# Minibinder variants against a cohesin domain-containing protein

The target was a cohesin domain-containing protein from a marine sediment metagenome.

Target sequence: MPGFEPQTDIGIVVVPLDAALETTPTVVEVALLGCPVGANMQIELLSVGFRTNTLPVDSAGTGTILVDIEFIDSSGSPDVSNLLANYDVEAATVLIYNSVWRGSQIMEAGDVINAEVASDGTHNTASEGAALIVEYRVLRHS

Starting binder sequence: SLEELDAAVERAYSRYERAKRQLWRQGEVFNLKAASSPEQQEAAALFLELQALRRERKRRKKQQQ

Here is the predicted structure of the unmutated complex.
């Protein structure tokens, strides 16, 4: 019978962030996960976490570095939507896993998960060892 | 009030995200540092407004704690 089997494959990928924090505002798009075309499968995004060795430093304490988790739908031209907006990296407890998003987003062939990392430009010391931790499962036709 | 500021941030976020998505649909990626077209410059202005509001919200939350 055509269809996708129950959960059979769990994957974890760690995506380092090259958080070059500048004295001016910046925004960058970072690819986290993509569903292959032609592999007869879907991917279910289950969670995104954040960890860092050190926090970025801003002496005024009002600066922001925010992460949006974006779903890019390959159909259409393409469409982008947010799974989660405005995760403040400074809310993280250093060294350990910090939950950013947890849920279920089905990715069809060609779909992508991105992170948008936006800095307001007030930090004068960058974080070290920042990374996103992506948990997914592979759904295959039986 | 902080509630009003939260609402202002959400509106600014929506405006910025809409401008960014429009660029993407036209085959462009928002580029803050090389914003030369009117559409890129509009997205840049919206982004900077959003960031100023986010900074103010964080400042007020720190003062109330």
């Amino acid at each position: 019978m055509p269809g996708f089997e129950p959960q059979t494959d769990i994957g974890i990928v760690v995506v380092p962030l090259d958080a070059a924090l500048e004295t001016t505002p910046t925004v960058v798009e970072v690819a986290l996960l993509g569903c292959p075309v032609g592999a007869n499968m879907q991917i279910e995004l289950l969670s995104v976490g954040f960890r860092t060795n050190t926090l970025p430093v801003d002496s005024a304490g009002t600066g922001t570095i925010l992460v949006d988790i974006e779903f890019i739908d390959s159909s259409g031209s393409p469409d982008v939507s947010n799974l989660l907006a405005n995760y403040d990296v400074e809310a993280a407890t250093v060294l350990i896993y910090n939950s950013v998003w947890r849920g279920s987003q089905i990715m069809e062939a060609g779909d992508v998960i991105n992170a948008e990392v936006a800095s307001d430009g007030t930090h004068n010391t960058a974080s070290e060892g920042a990374a996103l931790i992506v948990e997914y499962r592979v759904l295959r036709h039986s | 009030s902080l509630e009003e500021l939260d609402a202002a941030v959400e509106r600014a976020y929506s405006r910025y995200e809409r401008a960014k998505r429009q660029l993407w649909r036209q085959g462009e990626v928002f580029n803050l540092k090389a914003a030369s077209s009117p559409e890129q410059q509009e997205a840049a202005a919206l982004f900077l407004e959003l960031q100023a509001l986010r900074r103010e919200r964080k400042r007020r939350k720190k003062q109330q704690q």

All structures and effects on binding described here were computed, and none was measured in an experiment.

## Helix 1 and the connecting loop

The first variant combined E10P in the binder's helix 1 with K33L in its loop. E10 had only grazed target N86, while K33 formed a salt bridge with target E22. Together, the replacements were predicted to loosen binding, and the starting design was kept. The complex could not be modelled reliably. Proline may have disturbed the helix and leucine cannot form a salt bridge, but their effects were not separated.

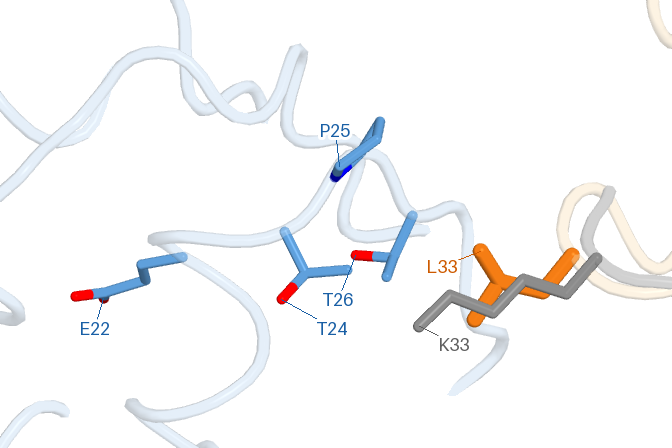
K33L near target E22, T24, P25 and T26, with the old side chain in gray, the new one in orange and target residues in blue. The close-ups each come from a single predicted structure, whose polar contacts are dashed; the text goes by what most predictions agree on, which may be fewer bonds.

## Helix 2 near target V27 and L66

F47W and R54H were made together in helix 2. Binder F47 had rested on target V27 and A118, while R54 lay against L66 and hydrogen-bonded to N86. Relative to the starting design, the pair greatly strengthened the predicted association, and this became the best design so far. W47 kept the phenylalanine's contacts and also reached target P25, T26 and S119. H54 had the same partners as the arginine, and binder Y13 stopped packing against target D68. The larger indole plausibly covered more of the target's surface, although this variant alone could not apportion the credit.

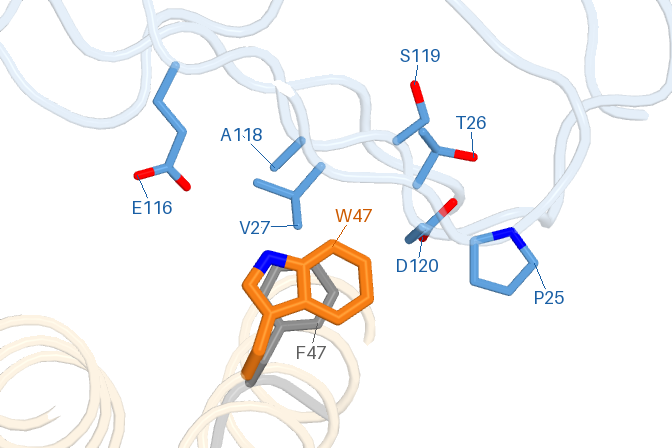
F47W beside target P25, T26, V27, A118 and S119.

W47Y exchanged that tryptophan, which spanned target P25, T26, V27, A118 and S119, for tyrosine. It rendered the binder far less potent in the prediction, so W47 stayed. No dependable binding position emerged. An aromatic ring was apparently not enough, and the patch may need the breadth of an indole.

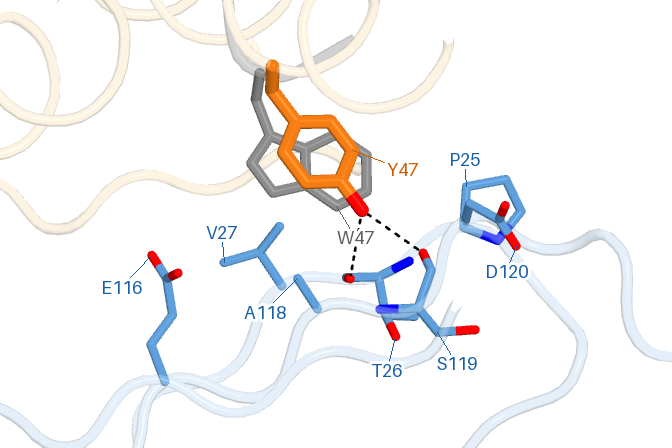
W47Y beside target P25, T26, V27, A118 and S119.

## Helix 1 near target V80 and the tip of helix 2

W24R replaced a helix 1 tryptophan that lay against target E29 and V80. The binder was expected to bind about as before, and the replacement was not adopted. R24 touched only V80. Binder K20 lost its salt bridge to target E29 and R21 its hydrogen bond to the V80 backbone, while L32 gained contact with T26. Arginine's long aliphatic stem may have stood in for part of the ring.

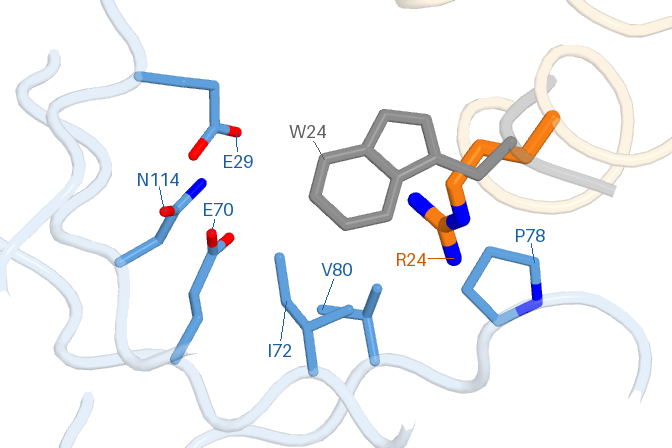
W24R among target E29, E70, I72 and V80.

K62E reversed a charge near the end of helix 2, where the lysine had leaned on target G61. Introduced into the best design so far, it loosened modelled binding and was dropped. E62 only brushed target T62. Besides losing the G61 contact, it probably suffered from bringing negative charge toward an acidic target.

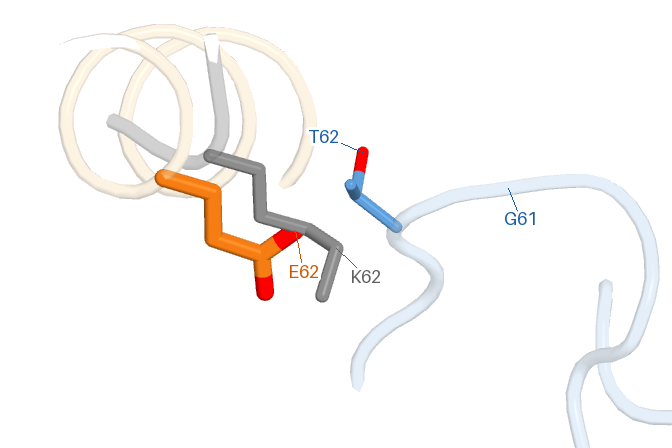
K62E next to target G61 and T62.

R21H altered a helix 1 arginine that hydrogen-bonded to the backbone of target V80. The computed association was essentially unchanged, and R21 was retained. H21 lay against V80 without the hydrogen bond, suggesting that the bond was dispensable or that the ring's contact made up for it.

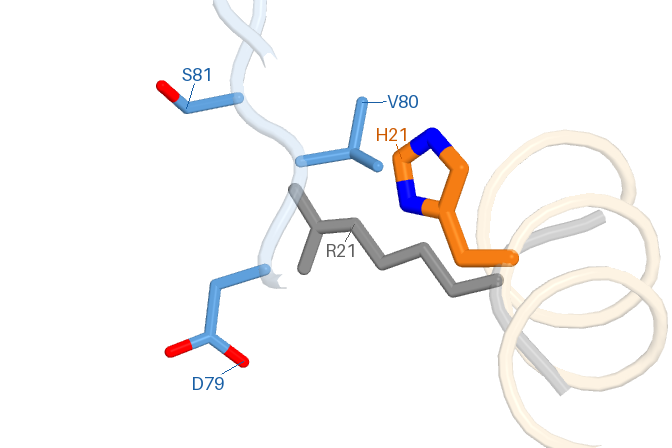
R21H near target D79, V80 and S81.

## The acidic residues around target E116 and D120

E17D in helix 1 was paired with Q51K in helix 2. Binder E17 had sat close to the like charges of target D68, E70 and E116, and Q51 had touched D120. The pair made the binder less potent in the model and was not kept. D17 had no persistent target contact, and K51 touched D120 without forming a salt bridge. These contacts did not explain the loss, though aspartate's weaker preference for helices may have contributed.

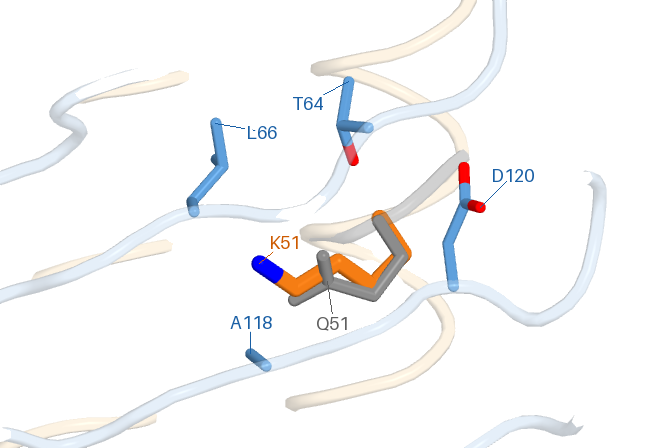
Q51K near target T64, L66, A118 and D120.

The next variant carried Y16T and R55H. Binder Y16, in helix 1, had lain against target E116 and hydrogen-bonded to it. R55, in helix 2, had contacted D120 and T122 and formed a salt bridge with D120. The variant was predicted to bind far less readily and was set aside. T16 made no lasting contact, while H55 still touched D120 but with a hydrogen bond in place of the salt bridge. Elsewhere, binder K20 lost its bridges to target E29 and E70 and W47 lost T26, although Y13 gained packing on D68 and L32 on T26. Either shorter side chain could have unsettled the interface.

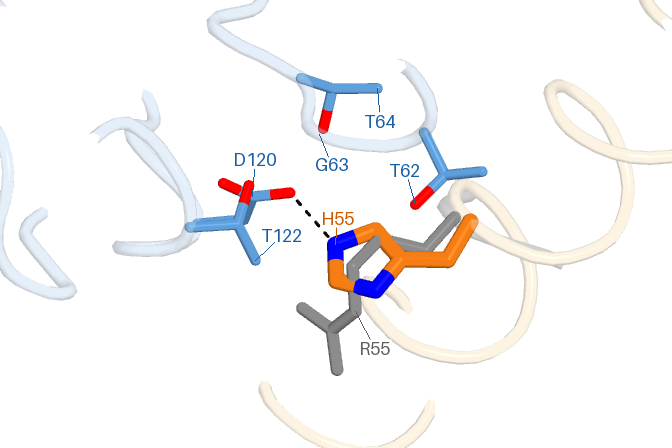
R55H near target T62, D120 and T122.

Q51I and H54K both fell in helix 2, where Q51 had touched target D120 and H54 had met L66 and hydrogen-bonded to N86. Built into the best design so far, they sharply loosened predicted binding and were discarded. The binder could not be placed with confidence. Isoleucine may have been a poor neighbor for the aspartate, or flexible lysine a poor substitute for the ring.

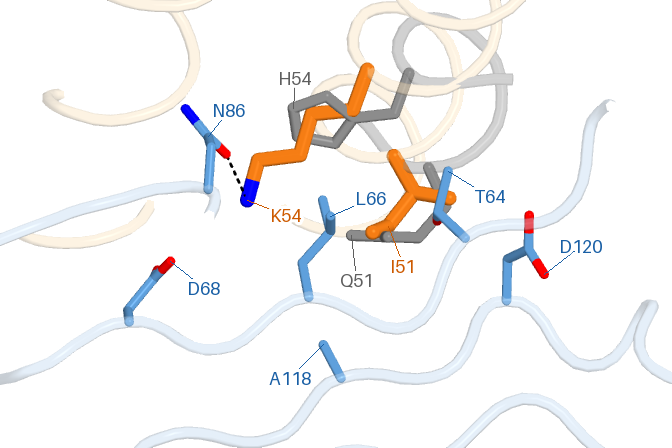
H54K and Q51I near target T64, L66, N86 and D120.

Y16A removed the helix 1 tyrosine that hydrogen-bonded to target E116, and the accompanying R59S shortened a helix 2 arginine resting on target T62. The computed association was much weaker, and neither was carried forward. The model gave no trustworthy arrangement. Both small side chains probably lacked the reach of the originals, but their shares of the loss were unknown.

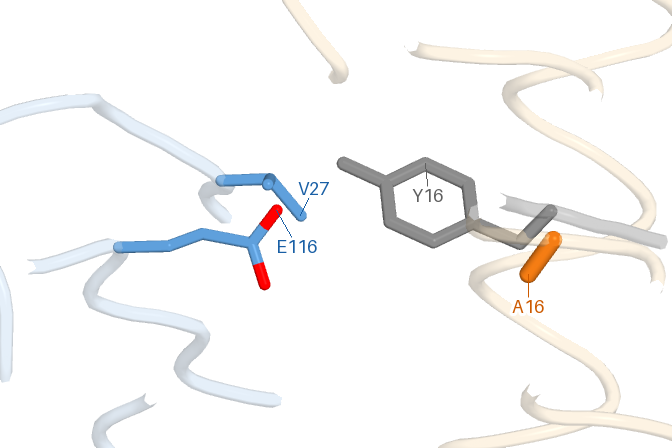
Y16A near target V27 and E116.

## The target's L66 patch and glutamate cluster

H54M changed only the binder histidine that touched target L66 and hydrogen-bonded to N86. It left the binder far less potent by prediction, so H54 remained. M54 lay against both residues without a hydrogen bond. Binder W47 lost contact with target T26, and K20 gained packing against E116. Nonpolar contact alone seemed insufficient here, perhaps because the site suits a compact polar ring.

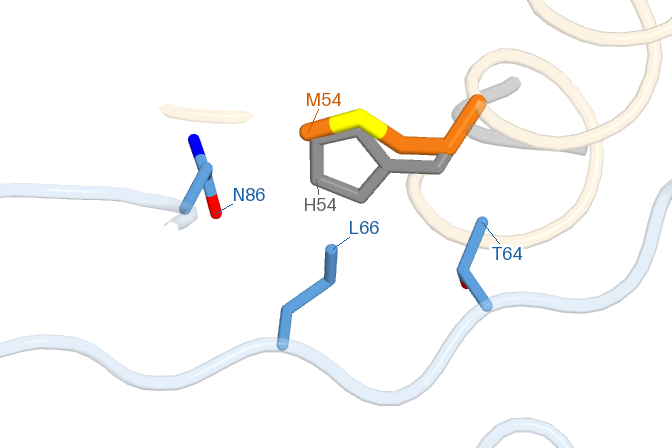
H54M beside target T64, L66 and N86.

K20S replaced the helix 1 lysine that formed salt bridges with target E29, E70 and E116. The binder was expected to bind much less readily, and K20 was kept. No reliable complex was obtained. Serine is short and neutral, so it most likely left the clustered glutamates without a countercharge.

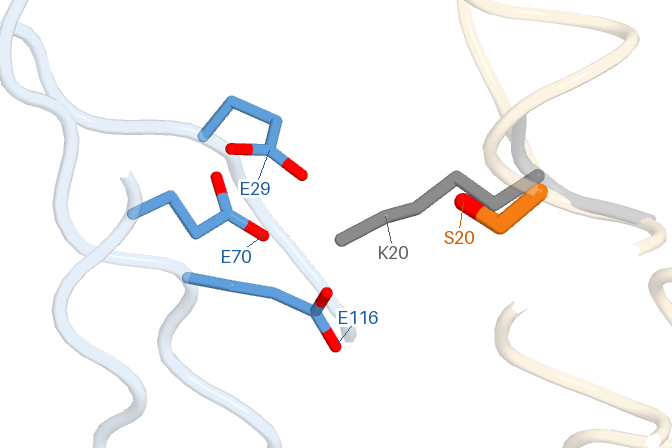
K20S near target E29, E70 and E116, with the variant laid onto the earlier design's pose.

Y16R in helix 1 came with F30G in the loop. Binder Y16 had bonded to and lain against target E116, and F30 had covered V27. Added to the best design so far, the pair greatly loosened modelled binding and was not retained. The binder's position was too uncertain to assign contacts. Arginine could in principle pair with E116, but glycine removed a hydrophobic contact and probably made the loop more flexible, so the arginine could not be judged on its own.

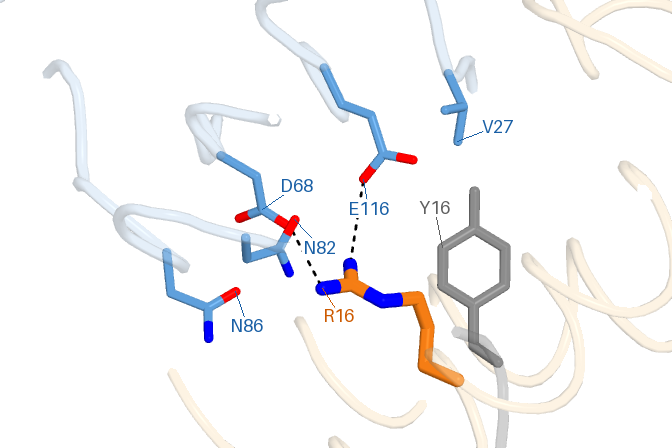
Y16R near target V27, D68 and E116.

H54F and R55Y put neighboring aromatic residues into helix 2. H54 had engaged target L66 and N86, while R55 had touched T122 and formed a salt bridge with D120. The predicted association weakened greatly, and the best design so far stood. There was no credible docked structure. Phenylalanine lacks histidine's polar nitrogens and tyrosine lacks arginine's charge, and either loss might have mattered.

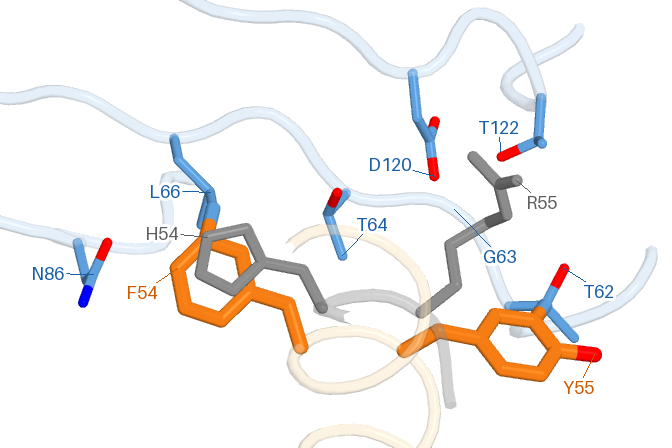
H54F and R55Y near target L66, N86, D120 and T122.

## Around target D68 and N86

Y13K replaced a helix 1 tyrosine that hydrogen-bonded to target D68 and N82 and rested on A85. It rendered the binder more potent in the prediction and joined W47 and H54 in the best design so far. K13 formed a salt bridge with D68 and both touched and hydrogen-bonded to N86, while binder H54 now contacted only L66. A charged partner probably suited D68 better than a neutral hydroxyl, particularly with the binder's own E17 nearby.

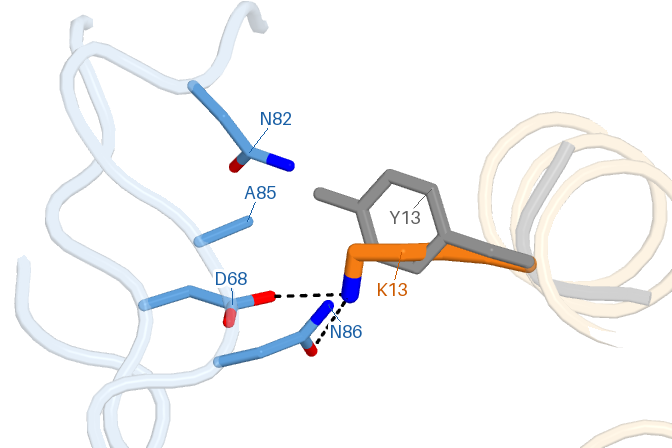
Y13K near target D68, N82, A85 and N86.

K13Y and H54R restored the starting residues at both positions while leaving W47 in place. K13 had engaged target D68 and N86, and H54 had rested on L66. The binder was computed to bind far less readily, so K13 and H54 stayed. Y13 again hydrogen-bonded to D68 and N82, R54 touched L66 and hydrogen-bonded to N86, and binder L32 gained contact with target T26. The drop was larger than the gain from Y13K, suggesting that histidine at 54 also mattered. Because arginine made the N86 bond too, that bond could not explain the preference.

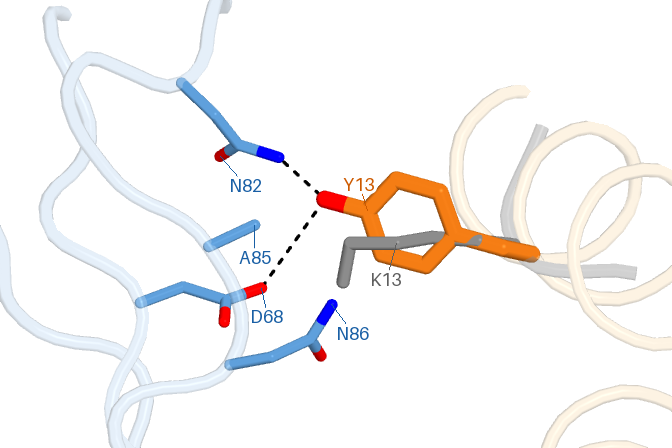
K13Y near target D68, N82, A85 and N86.

## Helix 1 near target E29 and I72

W24R was next tried in the K13 background, where binder W24 lay against target E29, I72 and V80. It roughly preserved predicted binding and was not adopted. R24 kept only V80. Binder K20 lost its bridge to target E29 and K13 its contacts with N86, while L32 gained T26 and V27 and H54 gained packing on N86. These shifts may have offset one another.

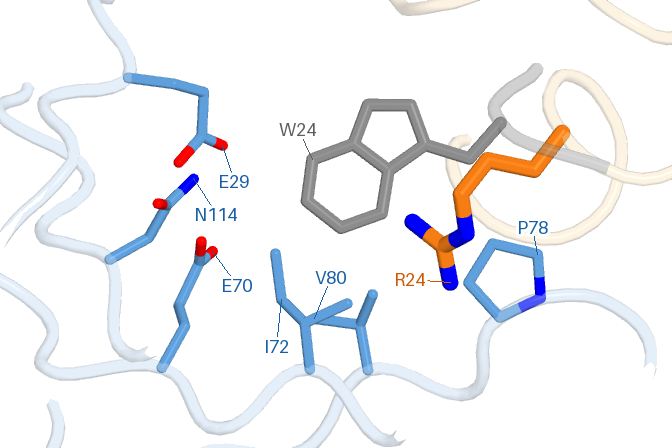
W24R among target E29, E70, I72 and V80.

## What the predictions favor

The best design overall carried Y13K, F47W and R54H. It had a confidently modelled interface and was predicted to bind far better than the starting design.

Final binder sequence: SLEELDAAVERAKSRYERAKRQLWRQGEVFNLKAASSPEQQEAAALWLELQALHRERKRRKKQQQ

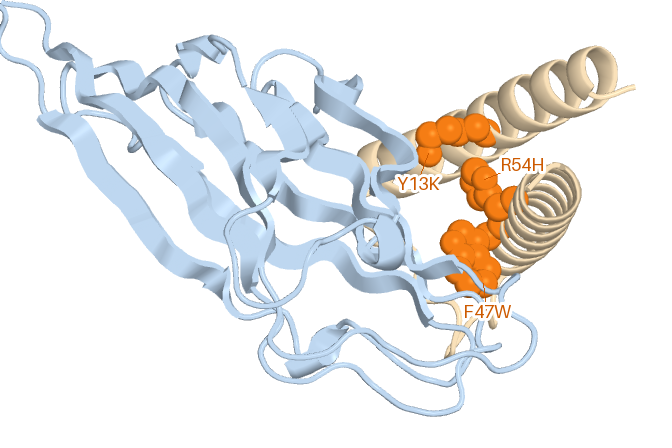
The whole final complex, with the target in pale blue, the binder in pale orange and side chains that differ from the start as orange spheres.

The predictions favored long, positively charged side chains facing the target's acidic residues. Single replacements supported binder K20 at the E29, E70 and E116 cluster, and K13 at D68. Binder R55 paired with target D120 and K58 with D88 and E90, although R55 was changed only in pairs and K58 was never varied.

The models also favored specific rings: tryptophan at binder position 47, spread over target P25 to V27, A118 and S119, and histidine at 54, against L66. Y16 at target E116 and F30 at V27 appeared worth keeping, with the caveat that neither was replaced alone. Positions 21 and 24, near target V80, were more tolerant, accepting histidine and arginine respectively with little computed change.

The clearest replacements to avoid were serine at 20, tyrosine at 47, methionine at 54 and, less severely, glutamate at 62. Added positive charge was no general remedy, since it brought no predicted gain at 24, nor in the pairs that placed it at 16, 51 or 54. The favored side chains appeared to match both the charge and the shape of their own patch of the target.